# Side-chain swaps in an antibody Fv against chorismate mutase

The target is chorismate mutase from Uabimicrobium amorphum.

Target sequence: MEPSKKMDRLESLRSQIEKVNGDILGLLNQRIALSLQIADIKKQQGVEFFDPAREKHMLDHLKEHNDGPLSAQMLEQIFREIFHVSRTCMQKKFE

Starting Fv, with the heavy chain (HC) and light chain (LC) each numbered sequentially: VH: EVQLVQSGAEVKKPGASVKVSCKASGYTFTDYRMSWVRQAPGQRLEWMGYINPLFGITKYNEKFTGRVTITRDTSASTAYMELSSLRSEDTAVYYCARVSGYRTRIFNHALAYWGQGTLVTVSS VL: DIQMTQSPSSLSASVGDRVTITCRASQDIYKKLNWYQQKPGKAPKLLLYYASTLQSGVPSRFSGSGSGTDYTLTISSLQPEDFATYFCQQTYKSPFTFGGGTKVEIK

All structures and binding effects described here are computed predictions, not measurements.

## Round 1: LC S94K

LC S94, in CDR-L3, becomes lysine. The starting design has no reliable placement on the target, so the serine has no contacts to assign. The swap is predicted to be advantageous and is carried forward.

LC K94 lies against target E64, forming a salt bridge and hydrogen bonds that involve the backbones of both residues. This attachment near the end of a target helix probably helps the Fv settle into one position.

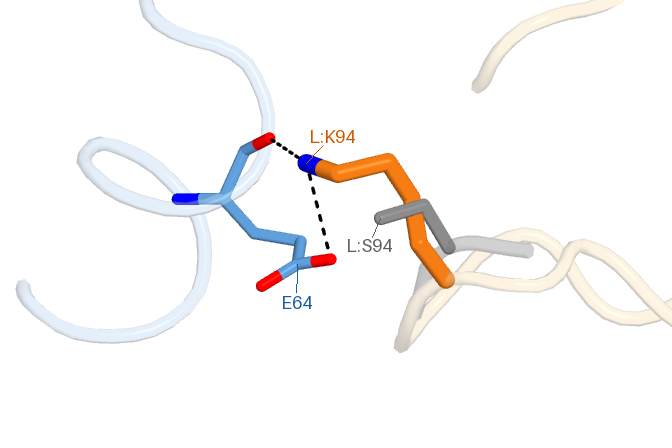
LC S94K beside target E64, with the old side chain in gray, the new one in orange and the target in blue. These views use one predicted model apiece and draw its polar contacts as dashes; the text counts only contacts that most of the models share.

## Round 2: HC L54Q

Glutamine replaces HC L54, a CDR-H2 residue with no lasting target contact. The swap is predicted to be tolerated, but brings no gain and is not kept. The glutamine also stays clear of the target, which likely explains why polarity matters little here, although neighboring HC F55 gains contact with target G68.

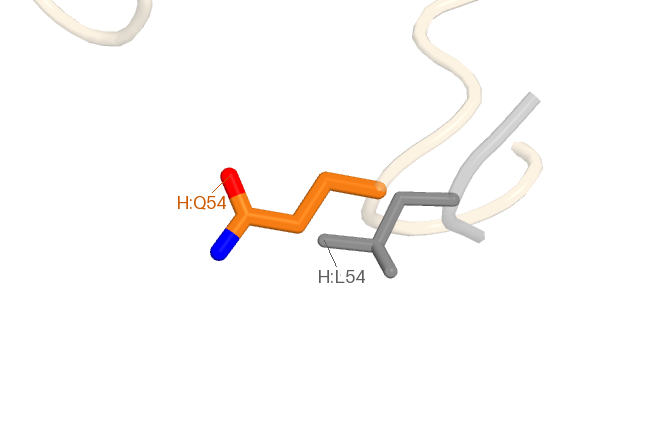
HC L54Q, with no target residue near enough to draw.

## Round 3: LC Y92K

LC Y92 in CDR-L3, which only grazes target H57, D60, E64 and H65, becomes lysine. The prediction is that lysine is tolerated, and the best design so far stands. LC K92 merely brushes target E64, so one loosely engaged side chain seems to have replaced another.

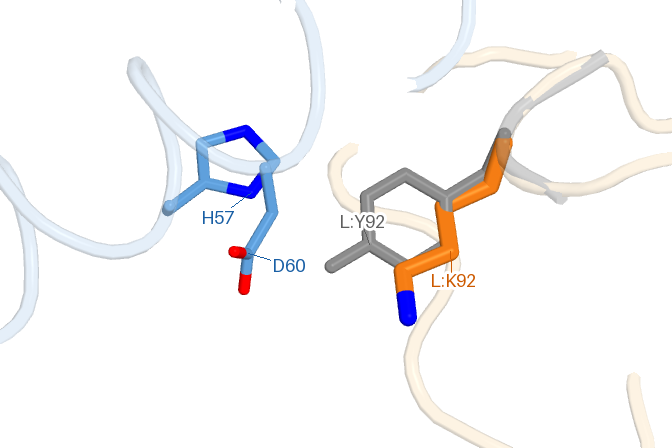
LC Y92K with target H57 and D60.

## Round 4: HC Y50F

HC Y50 in CDR-H2 rests against target D67 and hydrogen-bonds to it. Changing it to phenylalanine, which removes only the hydroxyl, is predicted to be damaging, and tyrosine stays.

The Fv no longer adopts a dependable position on the target. Since the ring is preserved, the hydroxyl's bond to target D67 is probably an important anchor.

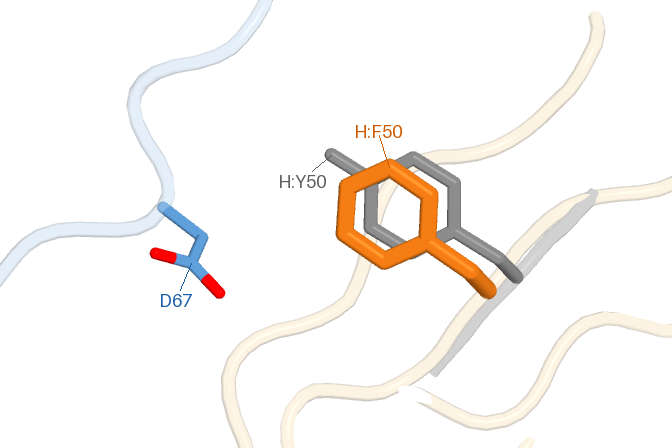
HC Y50F with target D67.

## Round 5: LC K94T

Threonine replaces LC K94, the salt-bridge and hydrogen-bond partner of target E64. This swap is predicted to be tolerated, though lysine remains in the design.

LC T94 loses the salt bridge but still hydrogen-bonds to target E64, partly through its own backbone. Elsewhere, HC N52 and K59 gain bonds to the backbones of target D67 and N66, respectively, and HC F55 meets target G68, while HC R33 loses its bond to the target H65 backbone. Positive charge therefore seems dispensable at LC 94. The contacts do not explain why the similar starting serine falls short.

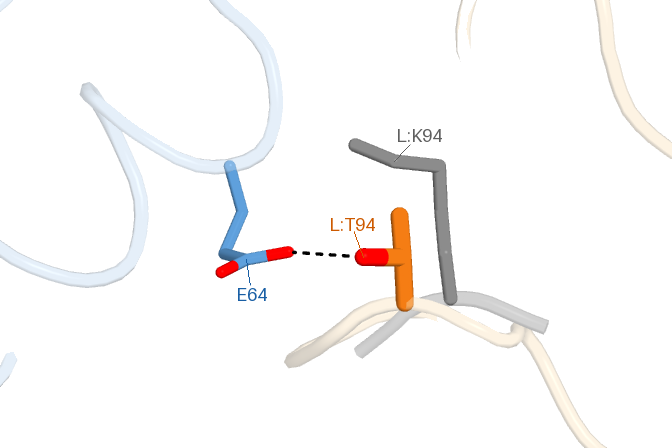
LC K94T with target E64.

## Round 6: LC K93R

LC K93 in CDR-L3 has only a glancing contact with target E64. Arginine in its place is predicted to be tolerated and is not adopted. LC R93 forms a salt bridge with target D60, but the cost of taking both charges out of water may cancel the benefit.

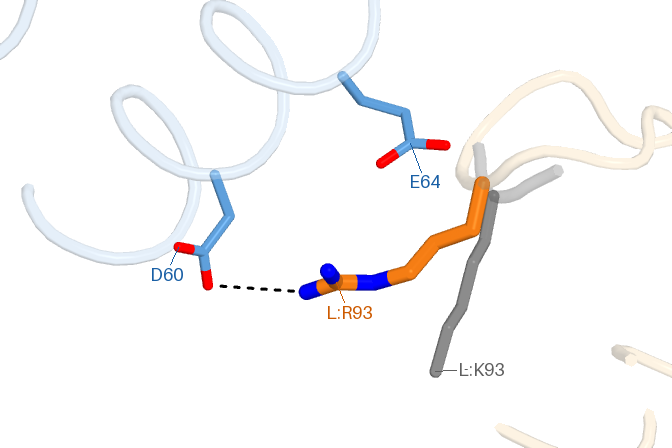
LC K93R with target D60 and E64.

## Round 7: LC Y92R

Arginine takes the place of LC Y92, which skims target H57, D60, E64 and H65. Predicted to be tolerated, the swap leaves the best design so far unchanged. LC R92 also forms a salt bridge with target D60. With the same result from two adjacent positions, pairing with this aspartate appears to add little.

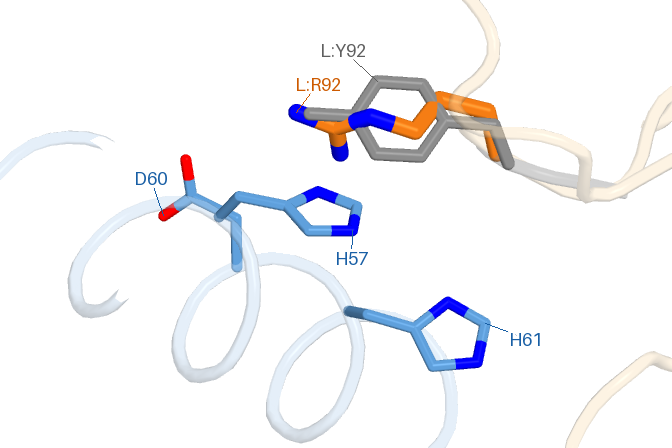
LC Y92R with target H57, D60 and H61.

## Round 8: HC V99P

HC V99, near the start of CDR-H3 and without a consistent target contact, becomes proline. The swap is predicted to be strongly advantageous and joins LC S94K in the best design so far.

The proline does not engage the target either, but other contacts shift. HC F107 now reaches target L62, while HC K59 lies against target D67 and hydrogen-bonds to the target N66 backbone. HC R33 loses its bond to the target H65 backbone, and LC K32 loosens from target H61. Proline restricts backbone rotation, so it may hold CDR-H3 in a shape that fits this surface better.

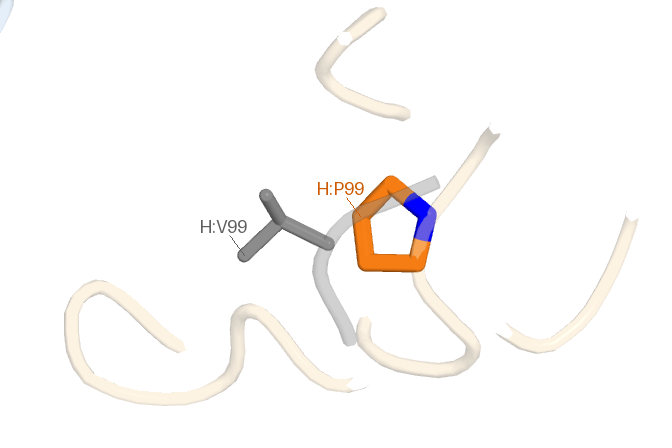
HC V99P, with no target residue close enough to show.

## Round 9: HC F107W

HC F107 in CDR-H3 sits against target H61, L62 and H65. Enlarging it to tryptophan is predicted to be damaging, so phenylalanine is retained.

HC W107 touches the same residues, and HC N52 gains a bond to the target D67 backbone, so the contacts alone do not account for the loss. The larger indole may fit less comfortably against the helix.

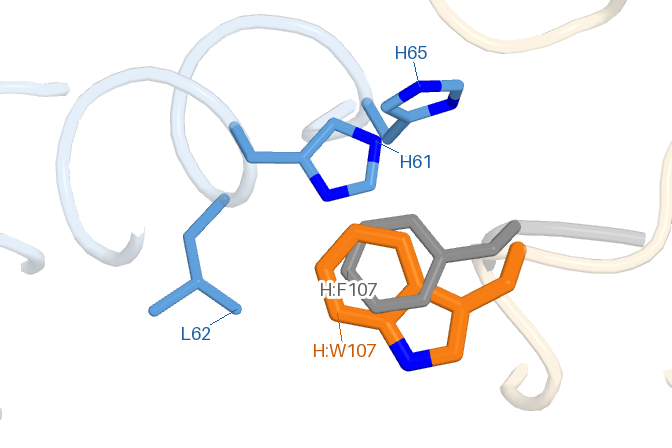
HC F107W with target H61, L62 and H65.

## Round 10: HC F55I

Isoleucine replaces HC F55, the CDR-H2 ring that covers target G68 and P69. The change is predicted to be damaging and is dropped.

HC I55 contacts target D67 instead, and HC I57 loses its hold on target D67 and G68. The bond from HC K59 to the target N66 backbone disappears, while that from HC R33 to the target H65 backbone returns. A flat ring probably suits this glycine-proline stretch better than a branched side chain does.

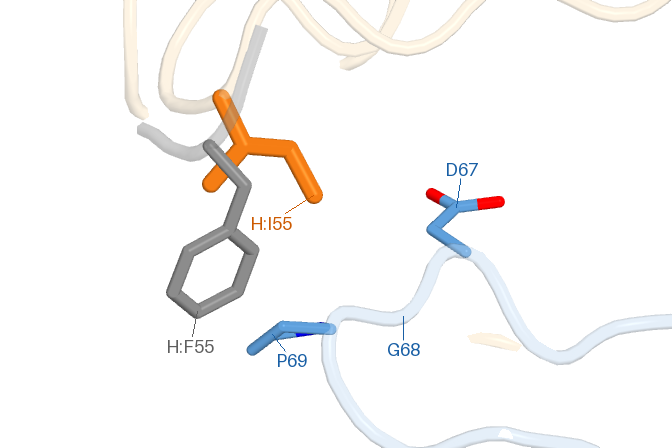
HC F55I with target D67, G68 and P69.

## Round 11: HC I106L

HC I106 in CDR-H3, which leans on target H65, becomes its isomer leucine. This is predicted to be severely damaging, and isoleucine stays.

HC L106 still touches target H65 and adds a hydrogen bond to it from its own backbone. HC R33 again bonds to the target H65 backbone as HC K59 releases target N66. These changes hardly explain so large a loss. One possibility is that isoleucine's branch at the beta carbon, next to the backbone, supports a loop shape that leucine does not.

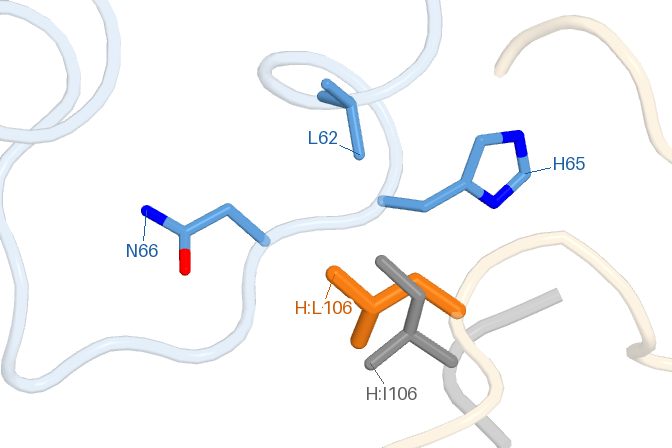
HC I106L with target L62, H65 and N66.

## Round 12: HC R103Y

HC R103 in CDR-H3 has no persistent contact with the target. Tyrosine here is predicted to be damaging and is not kept.

HC Y103 only brushes target D67, while HC K59 loses its contacts with target N66 and D67. HC R33 and H109 gain contacts with target H65, as does LC K32 with target H61. The effect is probably indirect, through the way the Fv sits on the target loop.

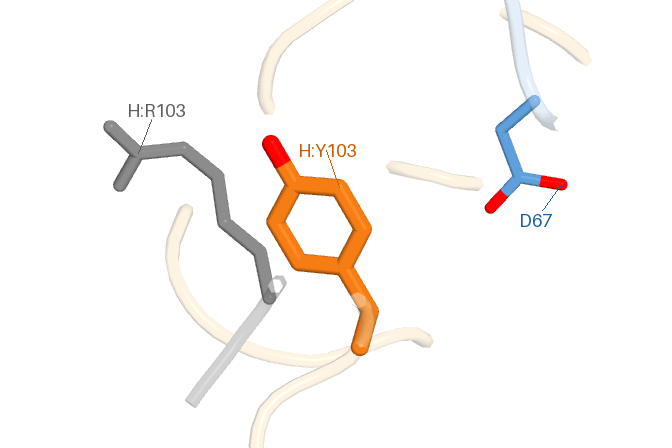
HC R103Y with target D67.

## Round 13: LC F96W

LC F96, a CDR-L3 ring pressed against target H65, becomes tryptophan. The swap is predicted to be damaging and is set aside. Despite its size, LC W96 makes only faint contact with target H65, suggesting that the bulkier ring cannot take up the same position.

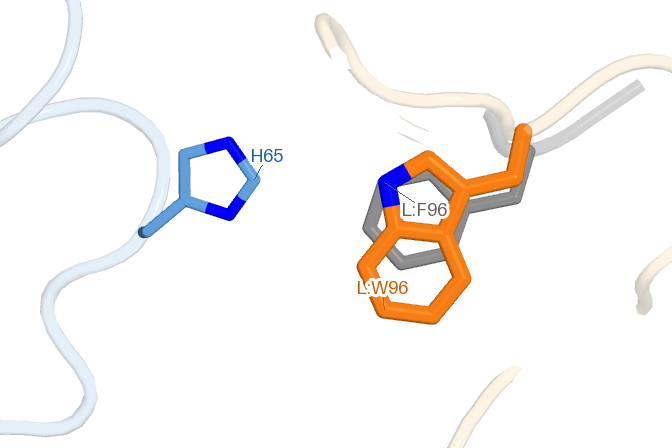
LC F96W with target H65.

## Round 14: LC K32E

Glutamate reverses the charge of LC K32, a CDR-L1 residue in marginal contact with target H61. The reversal is predicted to be advantageous and is carried forward with LC S94K and HC V99P.

LC E32 touches target H61 just as lightly, so direct contacts offer no explanation. An acid may be electrostatically more comfortable near this histidine and the Fv's own nearby basic residues.

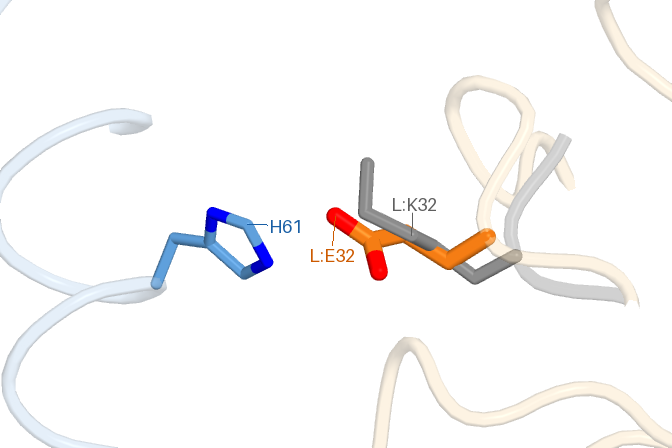
LC K32E with target H61.

## Round 15: LC Y92H

Histidine replaces LC Y92. In the best design so far, this tyrosine rests on target H57 and H61, hydrogen-bonds to target H57, and bonds through its backbone to target H65. The swap is predicted to be tolerated and is not adopted.

LC H92 keeps only the backbone bond, while LC E32 closes on target H61 and HC R33 bonds to the target H65 backbone. The tyrosine's side-chain contacts seem replaceable, in keeping with the lysine and arginine results.

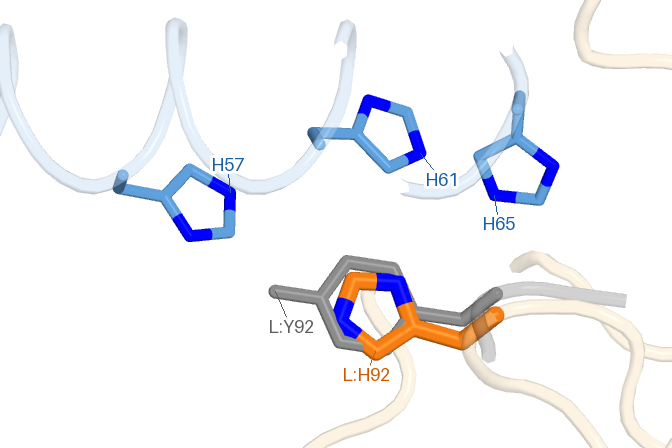
LC Y92H with target H57, H61 and H65.

## Round 16: HC F107R

HC F107, whose ring spans target H61, L62 and H65, becomes arginine. The predicted effect is severely damaging, and the swap is discarded.

HC R107 has no stable target contact, and HC F55 loses target G68. New contacts from HC R33 and H109 to target H65, and from HC I106 to target H61, do not compensate. Taken with the tryptophan result, this suggests that the patch suits a nonpolar ring of about phenylalanine's size.

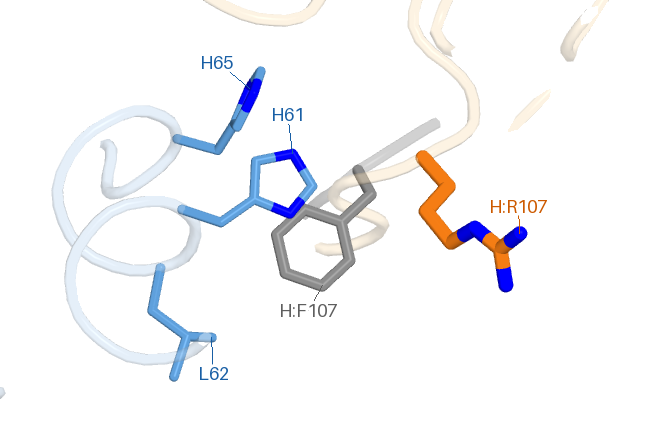
HC F107R with target H61, L62 and H65.

## Round 17: HC I106V

Valine shortens HC I106, which contacts target H65, by one carbon. It is predicted to be tolerated, and the design keeps isoleucine. HC V106 preserves the contact with target H65. Valine and isoleucine are both beta-branched and leucine is not, so the branch point likely matters more than size.

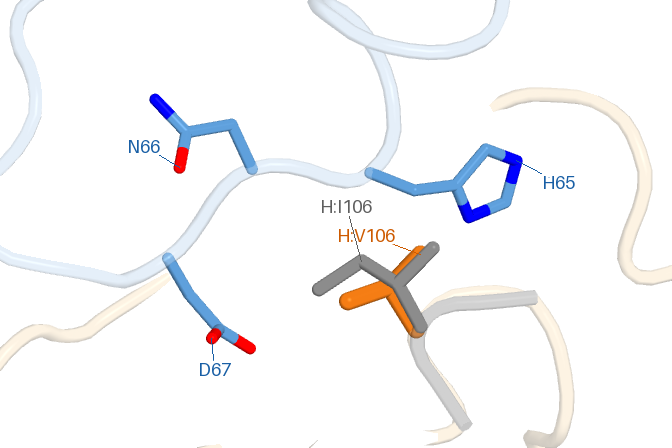
HC I106V with target H65, N66 and D67.

## The resulting design

The best design overall comes from round 14 and combines HC V99P, LC K32E and LC S94K. Together these swaps are predicted to be strongly advantageous over the start, and the modelled interface is of moderate confidence.

Final sequence: VH: EVQLVQSGAEVKKPGASVKVSCKASGYTFTDYRMSWVRQAPGQRLEWMGYINPLFGITKYNEKFTGRVTITRDTSASTAYMELSSLRSEDTAVYYCARPSGYRTRIFNHALAYWGQGTLVTVSS VL: DIQMTQSPSSLSASVGDRVTITCRASQDIYKELNWYQQKPGKAPKLLLYYASTLQSGVPSRFSGSGSGTDYTLTISSLQPEDFATYFCQQTYKKPFTFGGGTKVEIK

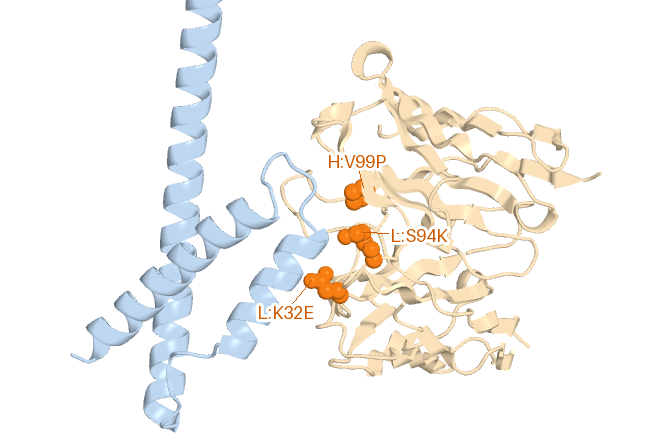
The whole final complex, with the target in pale blue, the Fv in pale orange and the side chains that differ from the start as orange spheres.

## What this target wants from a binder

The predictions favor a binder that covers both the target helix from H57 to H65 and the following loop from N66 to P69. On the loop, target D67 wants polar partners: a salt bridge from HC R33 and hydrogen bonds from HC N52 and the HC Y50 hydroxyl. HC F55 supplies a flat ring over target G68 and P69, with HC I57 alongside and HC K59 bonding to the target N66 backbone.

On the helix, target H65 is the hub. Around it, the predictions favor phenylalanine at HC 107 and LC 96 and a beta-branched residue at HC 106, with HC H109 adding a hydrogen bond. Target E64 accepts lysine or threonine at LC 94, and LC Y30 and Y92 cover target H57 at the edge. Positions with little or no contact also count: proline is favored at HC 99, glutamate over lysine at LC 32, and arginine over tyrosine at HC 103.

The predictions argue against removing the HC Y50 hydroxyl, enlarging HC F107 or LC F96 to tryptophan, and placing arginine at HC 107, leucine at HC 106 or isoleucine at HC 55. HC 54, LC 92 and LC 93 accept the swaps tried, but added salt bridges to target D60 bring no predicted gain in binding.